# Mutating a helical minibinder against a Solobacterium helix-turn-helix protein

The target was a DNA-binding helix-turn-helix protein from Solobacterium, or possibly one domain of it.

Target sequence: MKYIGGDGIMNYPIVSLSATGDNIRRLRKERKVKTSELADYLGFSDVQAVYKWERGECLPTLENCFALSKYLHVQVEDILVCMDEMPSLFLSLGL

Starting binder, 64 residues: SRKMFEQLADKLISSIRKYREAGDKEKAQNALYIGLLARRTLRKNGMMDLAQYLLEALEEKAAQ

A model of the two together, with the target as the first chain:
Amino acid sequence: MKYIGGDGIMNYPIVSLSATGDNIRRLRKERKVKTSELADYLGFSDVQAVYKWERGECLPTLENCFALSKYLHVQVEDILVCMDEMPSLFLSLGL
Amino acid sequence: SRKMFEQLADKLISSIRKYREAGDKEKAQNALYIGLLARRTLRKNGMMDLAQYLLEALEEKAAQ
């Protein structure tokens, strides 16, 4: 399982690449949107980036998250899946 | 507890600026993702004005 957070385990919230990819695929299929339609909307020349997200190989950029949220009709923060709770978030920021 | 959430939002915005000024694109990008998670937390705790404030700041930074 890959996630953003690097070597400092439990120092800040960790975005799950695999769970985020599953979530993007679920949202897309629920709305009956093809990967090619998503790629086209996002201005990609092919579907490879969408496949990579859905397989958990990388995360969409923040700009892509905003575009996805508009196309799929969700809040932008609902694209990403976090493994951490609120206390970990505050600790990660030194609060 | 509202003060804690205000500090969370301010810290995130300042961290993004700090990492960009330092040229640390990876840490700046990570801070942007953490900002989205913080917005979820703000909404769960009823801090809708702070959540909106953070959303606007994150959207502005995403355009850079």
């Amino acid at each position: 399982m890959k996630y953003i957070g690097g070597d400092g385990i439990m120092n800040y919230p960790i975005v799950s690449l695999s769970a985020t990819g599953d979530n993007i695929r679920r949202l897309r299929k629920e709305r009956k949107v093809k990967t090619s339609e998503l790629a086209d909307y996002l201005g990609f020349s092919d579907v490879q980036a969408v496949y990579k997200w859905e397989r958990g190989e990388c995360l969409p950029t923040l700009e892509n998250c905003f575009a996805l949220s508009k196309y799929l009709h969700v809040q932008v923060e609902d694209i990403l899946v976090c493994m951490d709770e609120m206390p970990s978030l505050f600790l990660s920021l030194g609060l | 507890s509202r003060k804690m959430f205000e500090q969370l939002a301010d810290k995130l915005i300042s961290s993004i600026r700090k990492y960009r000024e330092a040229g640390d694109k990876e840490k700046a990008q990570n801070a942007l993702y953490i900002g989205l998670l913080a917005r979820r937390t703000l909404r769960k705790n009823g801090m809708m004005d702070l959540a909106q404030y953070l959303l606007e700041a994150l959207e502005e930074k995403a355009a850079q």

In the starting model, binder helix 2 lay across a hydrophobic patch that included target Pro13, Leu62, Val76 and Leu80, bordered by the acidic Glu77 and Asp78. Helix 3 rested on target Leu62 and Phe66, while helix 1 met the target's C-terminal stretch from Met86 to Leu95. All structures were computed, and every effect on binding was judged from a prediction model's assessment of the interface, not measured.

Step 1. In p.Arg40Val + p.Asn45Val, valine replaced an arginine that hydrogen-bonded to the backbone of target Glu77 and Leu80, and an asparagine that grazed target Met86. Grafting the pair onto the starting design loosened its predicted grip, and it was dropped. The variant could not be placed reliably. Valine's side chain cannot form hydrogen bonds, a plausible cost at position 40, though either mutation could have been responsible.

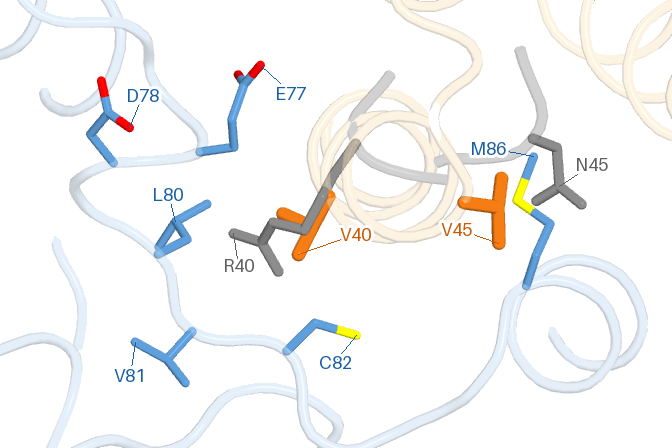
The p.Arg40Val + p.Asn45Val sites, with old side chains in gray, new ones in orange, and target residues including Glu77, Leu80 and Met86 in blue. These views use one predicted model apiece and draw its polar contacts as dashes; the discussion ignores those that don't recur across predictions.

Step 2. The mutation p.Arg40Lys altered the same arginine, which also lay against target Glu77. Afterward, the predicted affinity was about the same, and the starting design was retained. Lys40 kept the packing on Glu77 and the backbone bond to Leu80, suggesting that another long, positive hydrogen-bond donor could serve here.

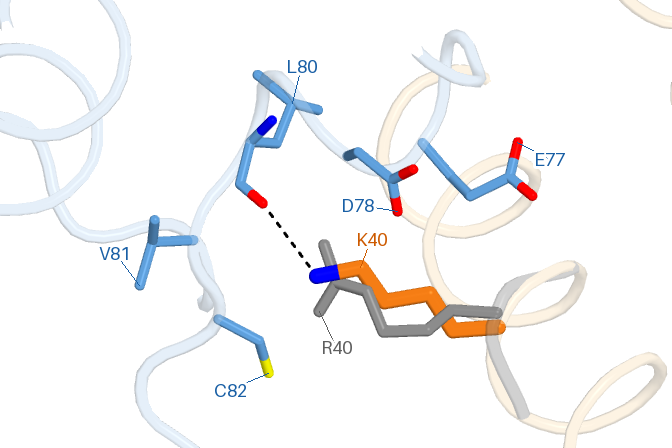
The p.Arg40Lys site beside target Glu77, Asp78 and Leu80.

Step 3. The pair p.Met4Glu + p.Arg40Lys added a change at binder Met4, which rested on target Phe90. When introduced, it had no clear effect on predicted binding and was not kept. Lys40 behaved as before, Glu4 only brushed target Leu95, and binder Phe5 left target Met86. These helix 1 contacts therefore seemed to contribute little.

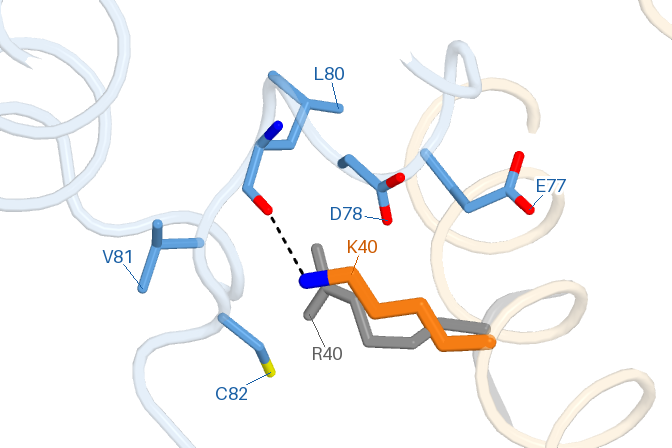
The p.Arg40Lys site with target Glu77, Leu80 and Cys82.

Step 4. In p.Arg39Gln + p.Leu55Tyr, the outgoing arginine had a salt bridge to target Glu77 and a hydrogen bond to target Gln75, and the leucine touched target Phe66. Grafting both onto the starting design loosened its modelled grip, so neither was kept. No dependable structure emerged. Loss of the charge pair or crowding by the larger tyrosine could have been the cause.

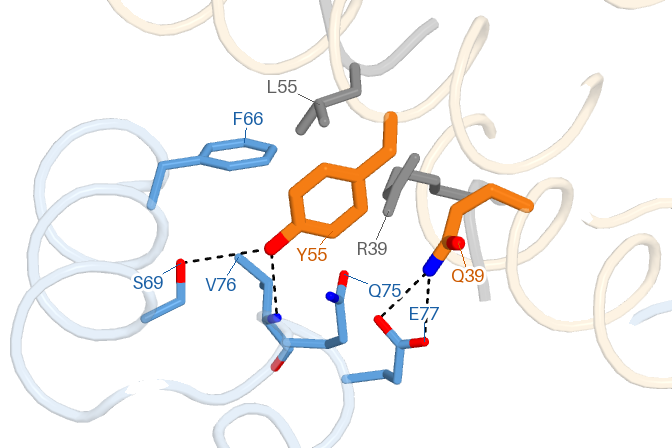
The p.Arg39Gln + p.Leu55Tyr sites near target Phe66, Gln75 and Glu77.

Step 5. The mutation p.Lys11Arg changed a helix 1 lysine that lay against target Leu93. After this exchange, the computed affinity was essentially the same, and lysine stayed. The new contacts were uncertain, but both side chains are long and positive, which may explain the tolerance.

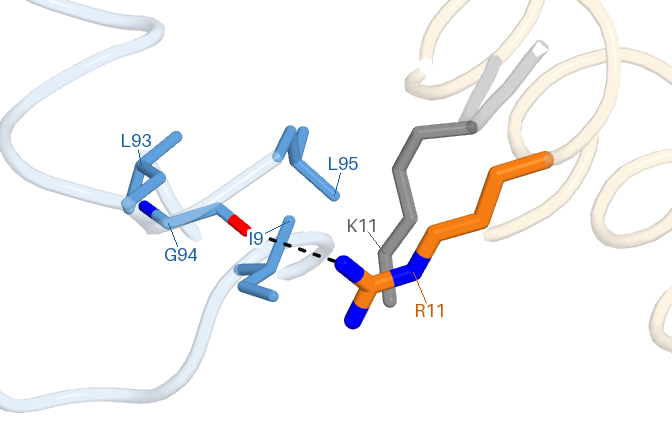
The p.Lys11Arg site near target Ile9, Leu93 and Leu95.

Step 6. In p.Asn30Leu + p.Ile34Trp, the original asparagine touched target Ile4, and the isoleucine touched target Pro13 and Leu89. Introduced together, the mutations made little difference to predicted binding and were set aside. Leu30 lay along target Met10 to Pro13, while Trp34 bonded to the backbone of target Asn11 and reached Glu85 and Ser88. Binder Tyr33 and Arg40, however, lost packing on target Leu59 and Glu77, respectively. The gains and losses may have cancelled.

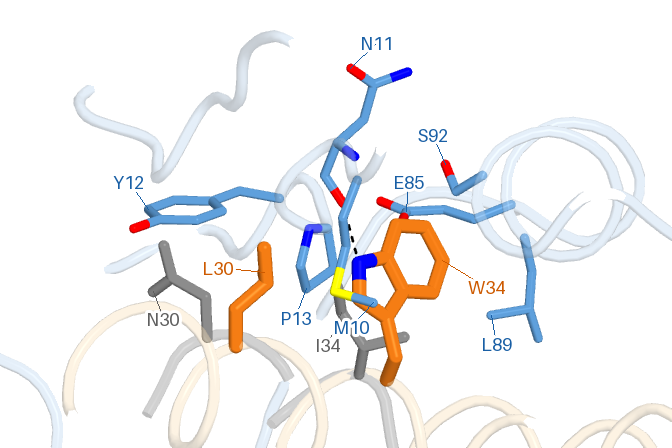
The p.Asn30Leu + p.Ile34Trp sites among target Asn11, Tyr12, Pro13 and Leu89.

Step 7. The pair p.Tyr33Val + p.Arg43Lys replaced a tyrosine that nestled against target Leu59 to Thr61 and Leu80 and bonded to the Pro60 backbone, and an arginine paired with target Glu77 and Asp78. Grafting it onto the starting design weakened the predicted grip, and it was discarded. The binding geometry was unresolved. Valine lacks tyrosine's reach and hydroxyl, a likely penalty, but the lysine may have contributed.

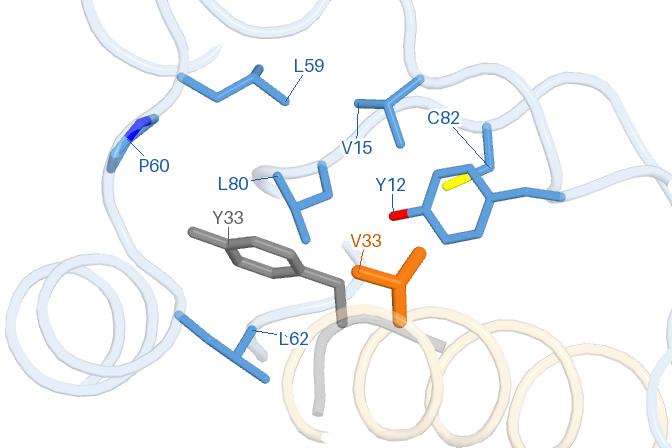
The p.Tyr33Val site beside target Leu59, Pro60 and Leu80.

Step 8. The mutation p.Ala38Ile enlarged a residue that only just reached target Leu89. After the change, the expected affinity was about the same, and alanine was retained. With no trustworthy placement of the variant, it was unclear whether the added bulk met the target at all.

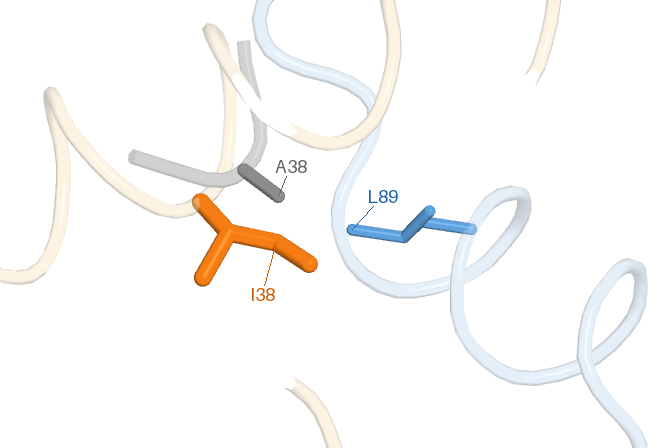
The p.Ala38Ile site beside target Leu89.

Step 9. In p.Leu32Asp + p.Arg40Lys, a leucine lying on target Leu62 changed along with the arginine bonded to target Glu77 and Leu80. When introduced, the pair greatly improved predicted binding, giving a new best design so far. Asp32 still touched Leu62, Lys40 rested on Glu77 without the backbone bonds, and binder Leu58 gained contact with target Leu62 and Phe66. Because p.Arg40Lys alone had been neutral, Asp32 probably drove the gain, at least alongside Lys40. It may have let helix 3 settle closer, although its own contacts did not explain the benefit.

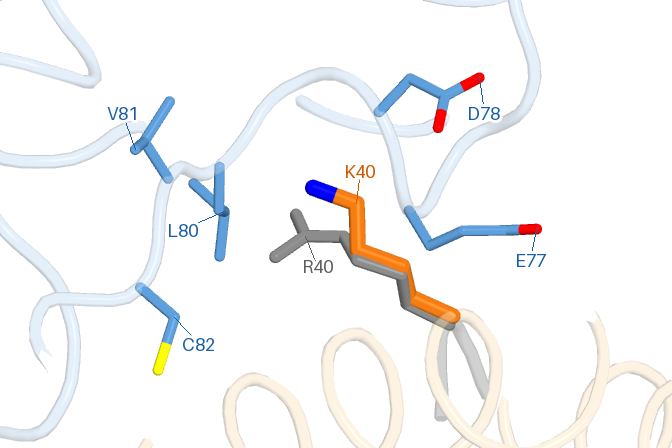
The p.Arg40Lys site near target Glu77, Asp78 and Val81.

Step 10. The mutation p.Ile34Met replaced an isoleucine that now touched target Met10 and Ile14. Grafting it onto the best design so far tightened the predicted grip, and it was carried forward. Met34 lay against target Ile14 and Leu89. Its flexible, unbranched chain may have fitted this surface more readily than isoleucine or the bulky tryptophan of step 6.

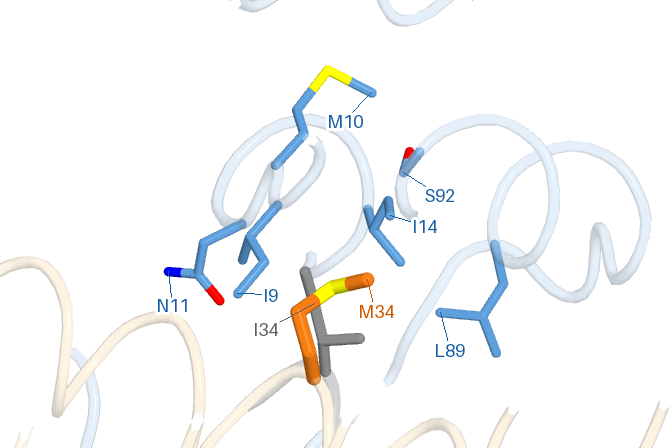
The p.Ile34Met site among target Met10, Ile14 and Leu89.

Step 11. The mutation p.Arg39His removed the arginine that engaged target Gln75 and Glu77. Afterward, the predicted affinity was far lower, so Arg39 stayed. No reliable complex was obtained. Histidine is shorter and mostly uncharged at neutral pH, so it probably could not maintain the salt bridge, in keeping with the glutamine variant of step 4.

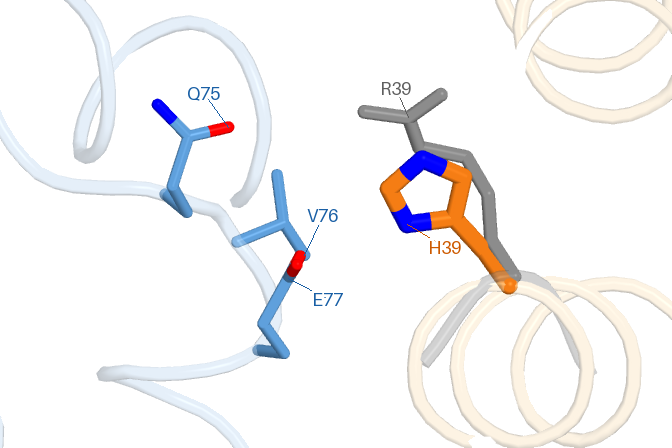
The p.Arg39His site beside target Gln75, Val76 and Glu77.

Step 12. In p.Leu12Ser, a small polar residue replaced a helix 1 leucine resting on target Leu93. When introduced, it improved modelled binding and was kept. Ser12 had no consistent partner, but binder Asn30 gained contact with target Tyr12, and binder Lys61 with target Leu62. The benefit was perhaps indirect, with a released helix 1 letting the other helices seat better.

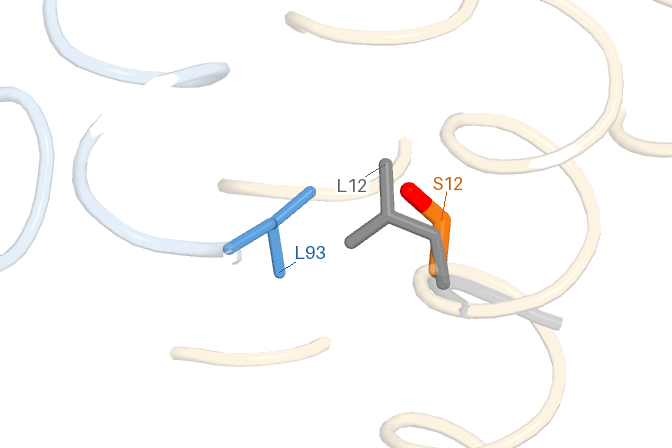
The p.Leu12Ser site near target Leu93.

Step 13. The mutation p.Lys40Asn shortened the side chain lying against target Glu77. Grafting it onto the best design so far sharply loosened the predicted grip, and it was rejected. Its contacts could not be assigned with confidence. Since arginine and lysine were interchangeable while the valine and asparagine variants fared worse, this position appeared to need length, positive charge or both.

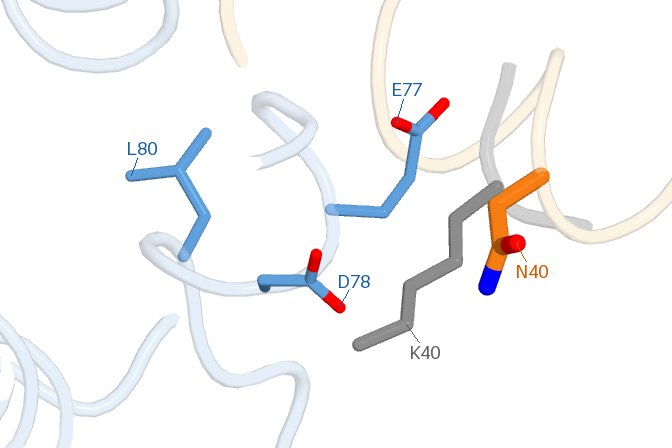
The p.Lys40Asn site beside target Glu77, Asp78 and Leu80.

Step 14. In p.Tyr33Gln + p.Thr41Ser, the tyrosine had touched target Leu59 and Leu80 and bonded to the Pro60 backbone, while the threonine met target Met86 and Phe90. After both mutations, the computed affinity was lower, and neither was kept. Gln33 retained only Leu80, Ser41 merely skimmed target Met86 and Leu89, and binder Asn30 left target Tyr12. As in step 7, losing the ring and its hydrogen bond was a likely cost, though Tyr33 was never changed alone.

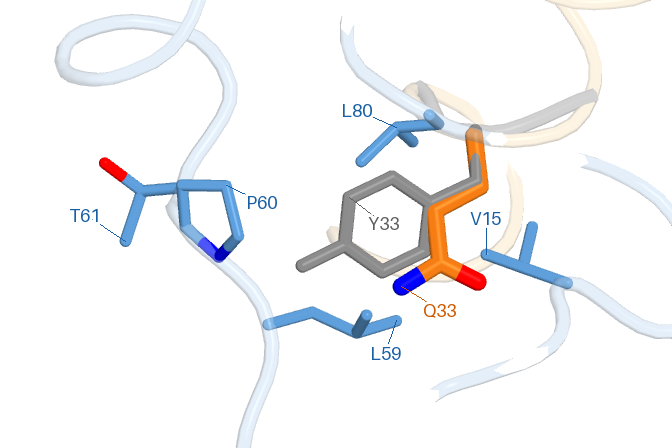
The p.Tyr33Gln site among target Leu59, Pro60, Thr61 and Leu80.

Step 15. The pair p.Leu8His + p.Lys61Phe changed a leucine touching target Leu89 and Phe90 and a lysine touching target Leu62. When introduced, it improved predicted binding and joined the best design so far. The binder shifted, leaving His8 without a stable contact and Phe61 only grazing Leu62. Binder Met4 and Phe5 left target Phe90, while binder Lys40 gained a backbone bond to target Leu80. The repositioning probably mattered more than either new side chain's contacts, and neither mutation could be credited separately.

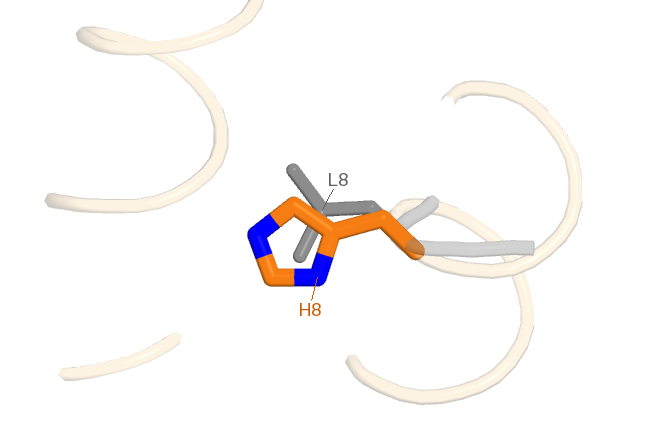
The p.Leu8His site, with the old binder laid onto the new pose and no target residue near enough to draw.

Step 16. In p.Leu58Lys + p.Glu59Tyr, both outgoing helix 3 residues rested on target Phe66. Grafting the pair onto the best design so far greatly weakened its expected grip, and it was dropped. Tyr59 touched target Leu62 and Phe66, but Lys58 found no lasting partner. The binder moved, its Tyr33, Leu36 and Leu37 losing packing on target Pro60, Cys65 and Val15, respectively. The changes on helix 3 thus seemed to unseat helix 2.

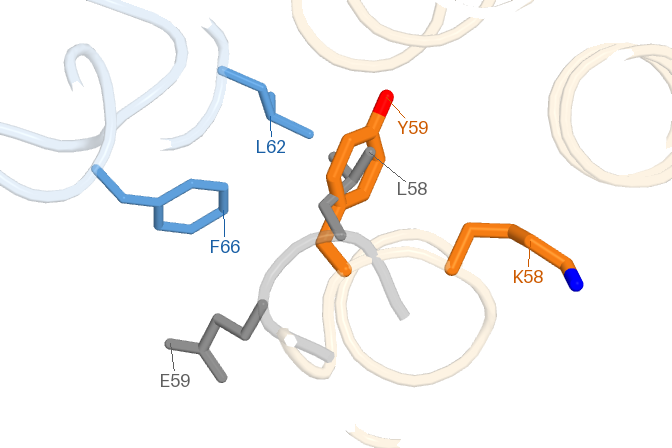
The p.Leu58Lys + p.Glu59Tyr sites beside target Leu62 and Phe66.

Step 17. The pair p.Glu59Asp + p.Ala62Asn altered a glutamate on target Phe66 and an alanine against target Leu62 and Phe66. Afterward, the predicted affinity was far lower, and the pair was not kept. Both new residues touched Phe66, and Asn62 bonded to the backbone of target Glu63, but it lost Leu62 and the binder shifted. A larger polar group may have suited this hydrophobic spot poorly, although the shorter Asp59 could also have mattered.

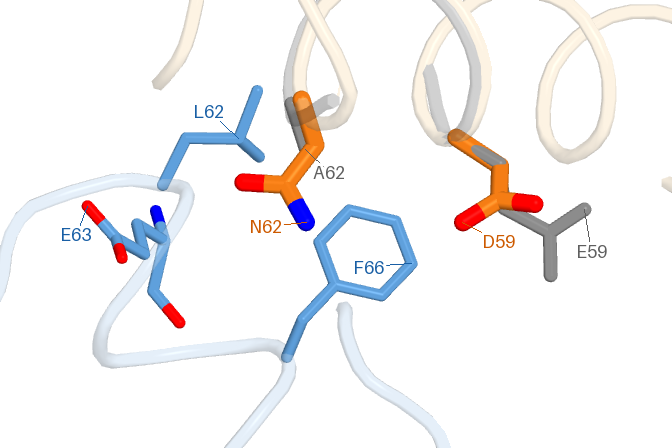
The p.Glu59Asp + p.Ala62Asn sites near target Leu62, Glu63 and Phe66, with the old binder laid onto the new pose.

The best design overall came from step 15 and carried p.Leu8His + p.Leu12Ser + p.Leu32Asp + p.Ile34Met + p.Arg40Lys + p.Lys61Phe. Its predicted binding was far better than that of the start, and its interface was modelled with confidence.

Final binder: SRKMFEQHADKSISSIRKYREAGDKEKAQNADYMGLLARKTLRKNGMMDLAQYLLEALEEFAAQ

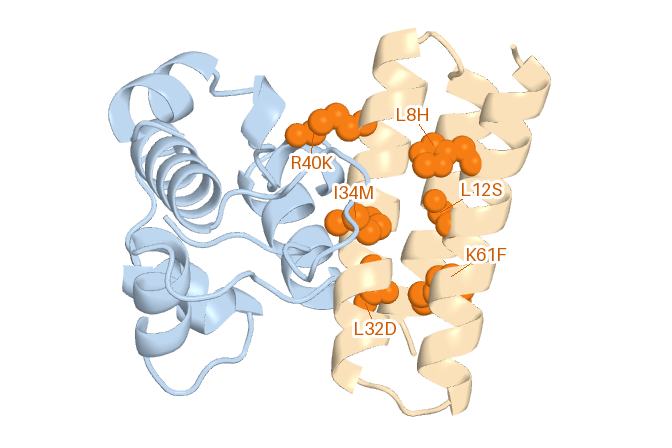
The whole final complex, with the target in pale blue, the binder in pale orange and side chains that differ from the start as orange spheres.

The predictions favored an interface carried by binder helix 2. Leu36 and Leu37 covered the hydrophobic patch around target Leu80, and Tyr33 supplied a ring and a hydrogen bond at target Pro60. Long, positive side chains at binder positions 39, 40 and 43 suited the acidic edge at target Glu77 and Asp78. Aspartate was preferred at binder position 32, in company with Lys40, and methionine at 34, although Met34 was not among the final contacts. On helix 3, Leu55, Leu58, Glu59 and the small Ala62 gathered around target Phe66.

The models disfavored short or neutral residues at binder positions 39 and 40, as well as the paired mutations that removed Tyr33 or put polar groups at 58 or 62. Hydrophobic contacts from helix 1 appeared dispensable, and extra contacts brought no predicted benefit when they came at the expense of the central packing of helix 2.